The target is a DUF3168 domain-containing protein: MNPTVPTIAECRAELQETLVWLLGDVYHDSLVDVRAYPPQTIQPASAWIELVGVEAGDNQDLPYGQARATWRVTITARPGMAIADATSMLDRVTQTALGLDVGGITVGEYTAISSDSLAAPLPATRITIRTIITRKAKK

The starting binder is a nanobody, numbered sequentially along its chain: QVQLAESGGGLVQPGGSLRLSCSASGGPFLFMTNGWYRQAPGKQRELVASITSLGSPKTNYADSVKGRFTISRDNVEKRVYLEMNNLKPEDTAVYYCNAKYGKRDYWGQGTQVTVSS

The predicted pose of the binder on its target:
């Protein structure tokens, strides 16, 4: 029996729900805004999901009808944190994700986010997540 | 709350086949590694098979079941399967579905598999 695989939209929704679990382990006070898409403004610590690539199956590693999706998750510190505190929190996010041992995850791409809503660049880290999706459109 | 429920156990003759199913709910399925464990009376629980969730899923099997058992997962229905073929009396045990999230383990109630004439 061939396992069923989700659409892009189904997978994005599942990733958003799953990220709430990951970040709940790190952000005890639950003041983290987990979004399926990049937000317009960043007020609490935030995480969001972007689809950054899709590679169709070639019937060697993946059957026809399936594809490999690459997702980028960006997780920011809270605006206004001291740099040492922000770095420490992002290190905990990285360490927690590293410990999942589920395959298909790359961690530790640190960066800074700039936005009109921010007084200064905001420390952030990125997680790359690889999933299998269907090539078939939903009817 | 993470909940795991096994089904598909039963009585089967040597050489027979069974397919175990485990439904998962209430947890971050995409970030979980799943496994099937078994425990025979008077023995310690042992890993039978495991499967990771992301990328190209990776499987691992106990030597005693390689070539006879196949683990798989369905990310849409949130189910984990163990297909057991060419069953032997020594496969008799309670089989437990496992989900691992980081250092946390979650377990089902178990399903009995009995291989006997």
């Amino acid at each position: 029996m061939n396992p069923t695989v989700p659409t892009i939209a189904e997978c994005r929704a599942e990733l958003q729900e799953t990220l709430v679990w990951l970040l709940g382990d790190v952000y005890h006070d639950s003041l983290v805004d987990v979004r399926a898409y990049p937000p317009q403004t960043i007020q609490p610590a935030s995480a969001w999901i972007e689809l950054v690539g899709v590679e169709a199956g070639d019937n060697q590693d993946l059957p026809y009808g399936q594809a490999r999706a690459t997702w980028r998750v960006t997780i920011t510190a809270r605006p206004g944190m001291a740099i040492a505190d922000a770095t420490s929190m992002l290190d905990r996010v990285t360490q927690t994700a590293l410990g999942l041992d589920v395959g298909g995850i790359t961690v530790g791409e640190y960066t800074a986010i700039s936005s009109d809503s921010l007084a200064a660049p905001l420390p952030a880290t990125r997680i790359t997540i690889r999933t299998i999706i269907t090539r078939k459109a939903k009817k | 709350q993470v909940q795991l429920a096994e089904s598909g156990g039963g009585l089967v003759q040597p050489g027979g086949s069974l397919r175990l199913s485990c439904s998962a709910s209430g947890g971050p399925f995409l970030f979980m590694t799943n496994g099937w464990y078994r425990q025979a009376p008077g023995k310690q629980r042992e890993l039978v098979a495991s499967i990771t969730s992301l990328g190209s899923p990776k499987t691992n099997y106990a030597d005693s079941v390689k070539g006879r058992f196949t683990i798989s997962r369905d990310n849409v229905e949130k189910r984990v399967y163990l297909e057991m073929n060419n069953l032997k009396p020594e496969d008799t045990a309670v089989y437990y579905c496992n989900a691992k999230y980081g250092k946390r383990d979650y377990w089902g109630q178990g399903t009995q598999v009995t291989v006997s004439s």

All structures and binding effects here are model predictions, so experiments might show something different.

Real talk, is G27W/P28T/L54S/Y106T bad news for binding?

Result: Yes, predicted binding suffers badly. In the starting binder, P28 rests on the target's T18 and W21, while L54 nestles among target residues V102, I105 and I129. Polar replacements may undo that greasy packing, but with no reliable pose for the variant, no single change can be blamed.

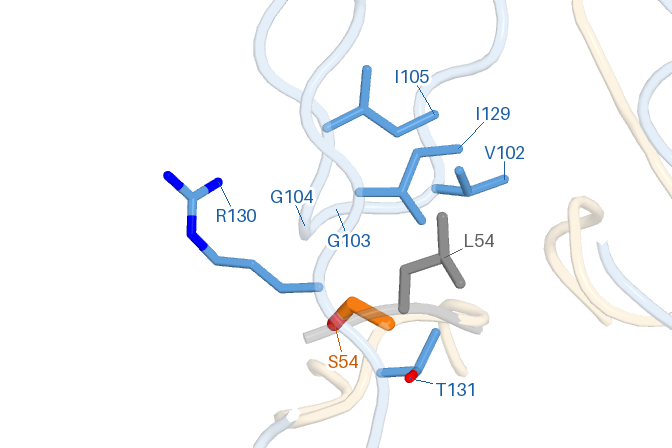
L54S laid onto the earlier pose near target V102, I105 and I129, with the old side chain gray, the new one orange and target residues blue. Dashes in these pictures mark polar contacts in a single prediction; the description keeps to bonds found in a majority of the models.

What is the predicted binding consequence of T33V/G55N/S56G/K103L?

Result: Decline, and a steep one. The binder's V33 trades a hydrogen bond to target D101 for packing on V102. In CDR2, N55 takes over S56's hydrogen bond to target R68, but the loop loses backbone bonds from position 55 to target R130 and from S53 to target V102. Position 103 has no lasting contact either way. Asparagine may be too large at 55.

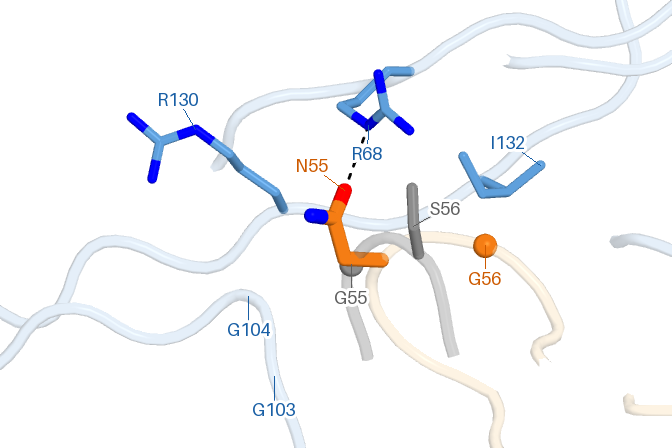
G55N/S56G beside target R68, R130 and I132.

Is binding preserved, improved or reduced following S53K/G55T/S56A/G102Y?

Result: Greatly reduced, in the prediction. The binder's S53 and G55 originally pair with the target backbone at V102 and R130, and its S56 bonds to R68. The variant cannot be placed confidently. Alanine lacks serine's hydroxyl, and the other, larger side chains could crowd the target.

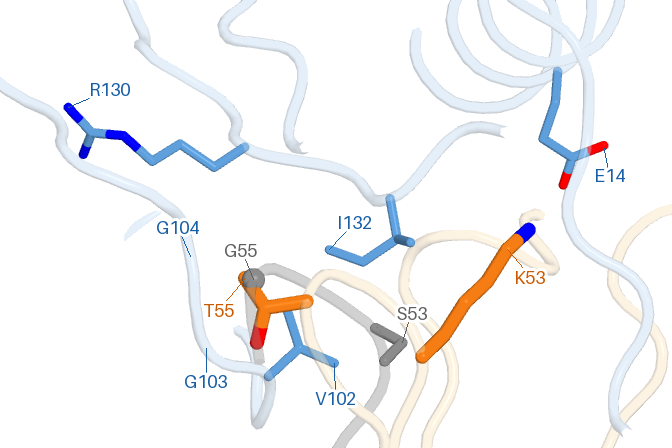
G55T and S53K near target V102, G104 and R130.

If G27Y/T52V/L54V/Y101H were made, would binding suffer?

Result: Yes, modelled binding would suffer severely. The binder's Y101 lies against target W21 and L100 and hydrogen bonds to L22 and D25. Histidine may not reproduce that, and valine reaches less far than the binder's L54, though there is no trustworthy pose to check.

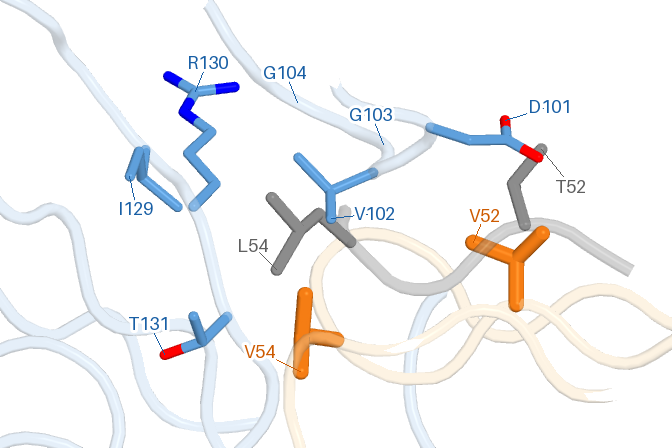
L54V and T52V near target V102, G104 and I129.

Does L30M spell bad news for binding?

Result: No, good news: predicted binding rises, making this the best design so far. Like leucine, the binder's M30 sits on E14 and L15 of a target helix, and its CDR1 neighbour F31 now reaches L15 too. Flexible, unbranched methionine may let the loop settle more snugly.

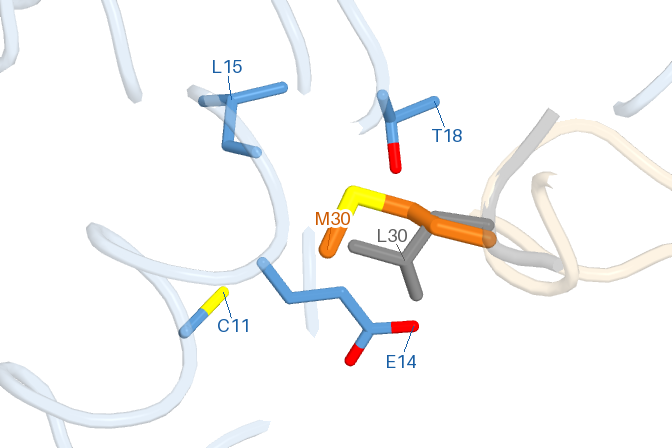
L30M against target E14, L15 and T18.

What verdict describes the predicted effect of G55A/P57V on binding?

Result: Improvement, so both changes join L30M. The binder's A55 keeps the backbone bond to target R130, adds packing there and bonds through its backbone to R68. Its V57 grazes target I132, where proline had no regular partner. Elsewhere, binder residues V2, M30 and F31 pick up target W21, T18 and I105 respectively, while CDR2 gives up its backbone bonds to V102. The extra packing plausibly outweighs that loss.

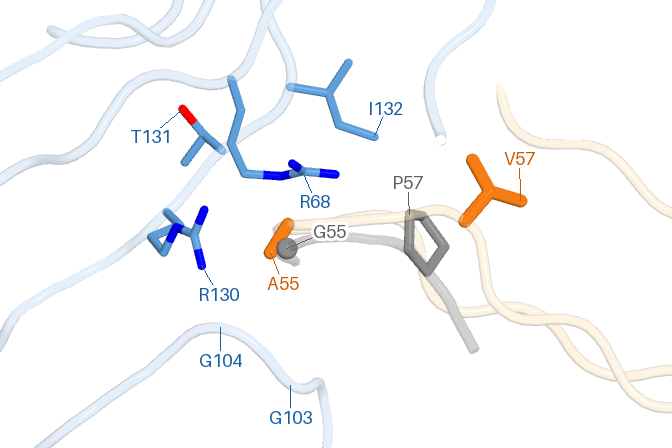
G55A/P57V beside target R68, R130 and I132.

Does F31W/T33E leave binding preserved, improved or reduced?

Result: Reduced, according to the model. The binder's W31 covers much the same hydrophobic patch as phenylalanine, exchanging target L22 for L19. Its E33 loses threonine's hydrogen bond to the backbone of target D101. The cost could come from the bulkier ring or from putting a negative charge near that aspartate.

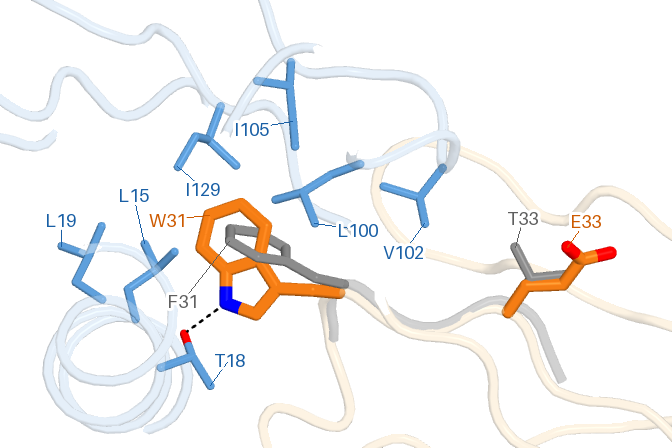
F31W/T33E among target L19, L100, V102 and I105.

Would binding suffer if F31M were made?

Result: Yes, predicted binding would fall sharply. The binder's F31 spans target T18, L22, L100, I105 and I129, and with methionine no convincing pose emerges. In this version of the loop, the broad, rigid ring seems necessary to fill that patch.

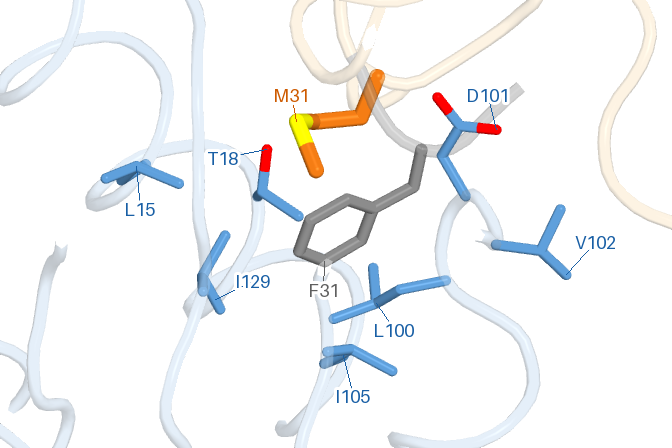
F31M near target T18, L100, I105 and I129.

Honestly, is T52V bad news for binding?

Result: No, it's neutral news: computed binding is about the same, and the change is not kept. Threonine and valine have similar shapes, and both lean on target V102. The binder's A55 loses its backbone bond to target R130 at no evident net cost.

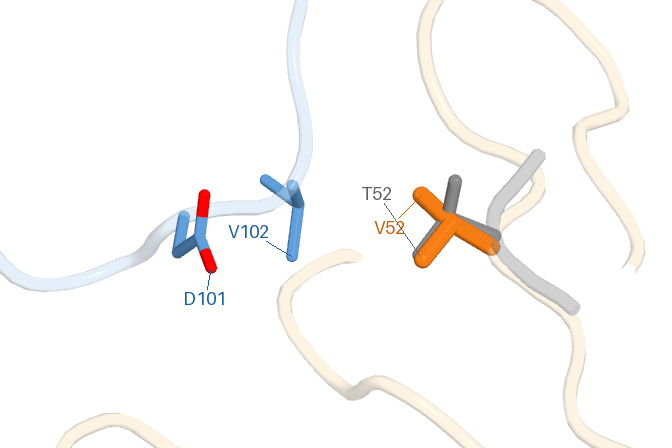
T52V beside target D101 and V102.

What is F29N/A55Q expected to do to binding?

Result: Decline, by a wide margin. The binder's F29 only brushes target E14, whereas its A55 sits directly against R130. Glutamine may not fit there, or F29 may help shape CDR1. Without a dependable pose, both remain guesses.

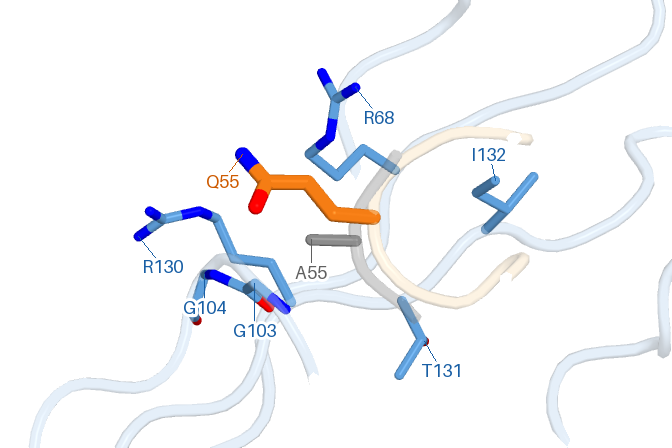
A55Q near target R68, R130 and I132.

Following Y106L, is binding preserved, improved or reduced?

Result: Heavily reduced, as modelled. Y106, in the binder's CDR3, merely skims target W21, yet with leucine that contact goes and the whole pose moves. Despite some new contacts, binder residues V2, P28 and T33 lose their holds on target W21, T18 and D101 respectively. The tyrosine may brace the binder's own structure.

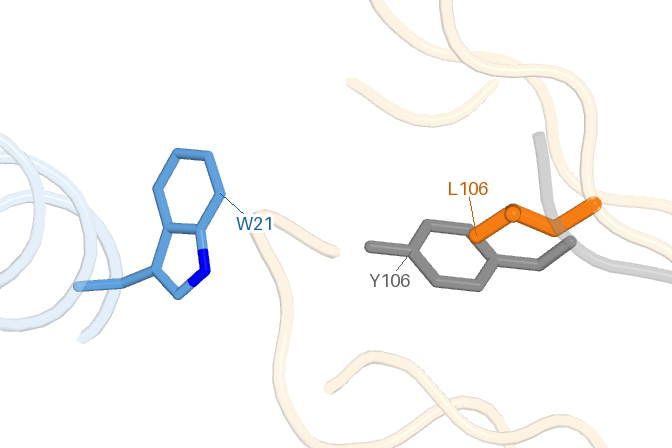
Y106L beside target W21.

If F29D/A55W were introduced, would binding suffer?

Result: Yes, predicted binding would drop steeply, leaving no credible pose. Tryptophan probably overfills the space where the binder's A55 meets target R130. Aspartate at binder position 29 might also be repelled by target E14.

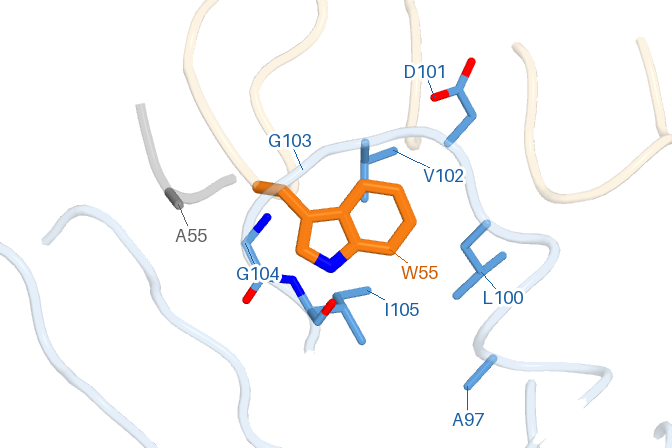
A55W laid onto the earlier pose near target L100, V102 and I105.

Real talk, does R104I mean trouble for binding?

Result: Yes, computed binding suffers. R104 in the binder's CDR3 forms a salt bridge with target D25, while isoleucine finds no stable partner. Because this change comes alone, the lost charge pair is the likely cause.

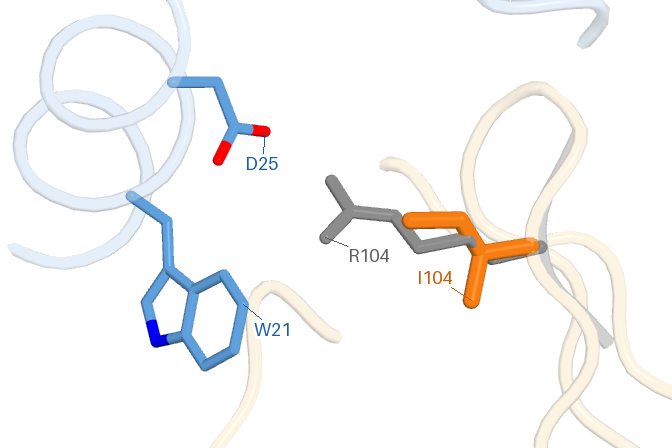
R104I near target W21 and D25.

Which word sums up the predicted binding effect of F31M/M32F/T33I/T52V?

Result: Improvement, and all four changes enter the best design so far. The binder's M31 keeps phenylalanine's contacts with target T18, L100, I105 and I129, though not L22. Its I33 gives up the hydrogen bond to target D101 and joins V52 against target V102, which position 32 still only grazes. Binder M30 gains a backbone bond to target E14. Meanwhile, the binder loses K78's salt bridge to E14, L54's packing on I129 and A55's backbone bond to R130.

Alone, F31M is very damaging and T52V is neutral, so context matters. Perhaps F32 and I33 reshape the loop so that methionine fits.

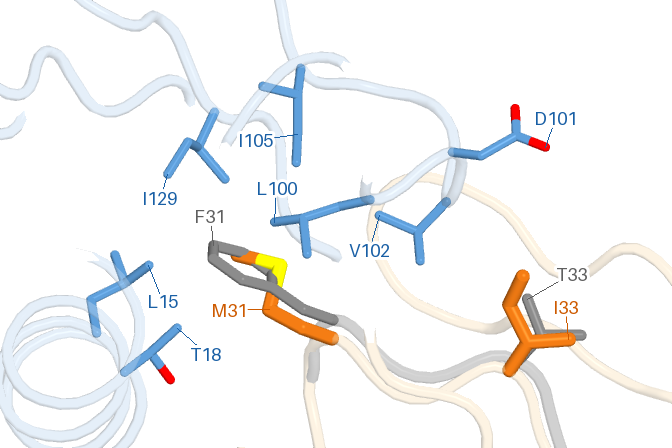
F31M and T33I among target T18, L100, V102 and I105.

Is binding preserved, improved or reduced with M30T/F32L/Y101K/Y106F?

Result: Sharply reduced, the model predicts, with no clear bound arrangement. Threonine is probably too short to match the binder's M30 across target E14, L15 and T18. Lysine puts a charge where the binder's Y101 ring meets target W21 and L100. The milder swaps at 32 and 106 may contribute too.

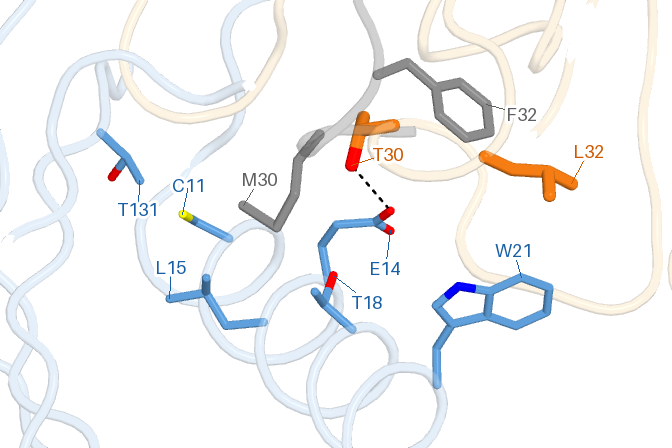
M30T and F32L with target E14, L15 and T18.

Would P28A/M30Y/L54G/V57I make binding suffer?

Result: Yes, expected binding would suffer greatly. The binder's P28 and M30 line the target helix around T18, and its L54 covers target V102, I105 and T131. Glycine removes that leucine side chain, and tyrosine may crowd the helix, but the pose is too uncertain to say which matters.

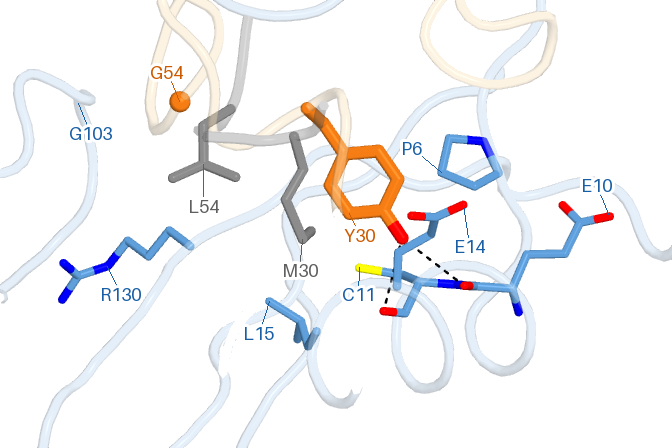
M30Y and L54G near target E14, L15 and R130.

The best design overall carries L30M/F31M/M32F/T33I/T52V/G55A/P57V. Its interface is confidently modelled, and it is predicted to bind far better than the start: QVQLAESGGGLVQPGGSLRLSCSASGGPFMMFINGWYRQAPGKQRELVASIVSLASVKTNYADSVKGRFTISRDNVEKRVYLEMNNLKPEDTAVYYCNAKYGKRDYWGQGTQVTVSS

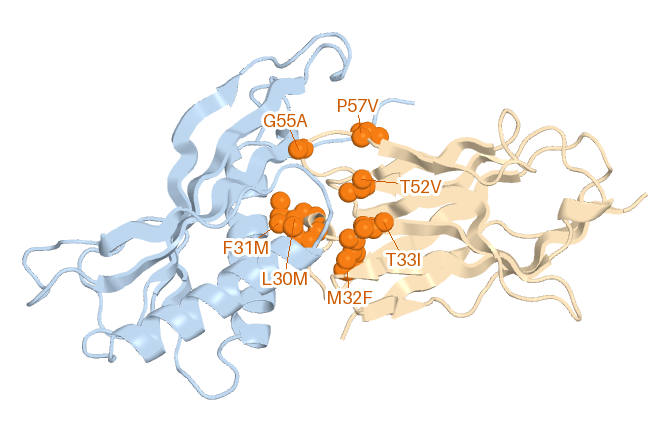
The final complex, with the target pale blue, the binder pale orange and side chains that differ from the start as orange spheres.

So what does this target want? The predictions favor broad hydrophobic coverage. On the target helix from E14 to W21, that means binder P28 and a flexible M30, with V2 and the Y101 ring against W21. On the target's L100, V102 and I105, it means nonpolar side chains at binder positions 31, 33 and 54, with valine or threonine at 52. Methionine at 31 is favored only alongside F32, I33 and V52; otherwise phenylalanine does better.

Around that core, the favored binder has a small alanine at 55 against target R130, a positive R104 facing target D25, and framework residues D74 to V76 along target T4. The predictions discourage removing the charge at 104 or replacing Y106 with leucine. Shrinking L54, replacing P28, F29 or Y101, and going larger than alanine at 55 also look risky, though those changes appear only in combination with others.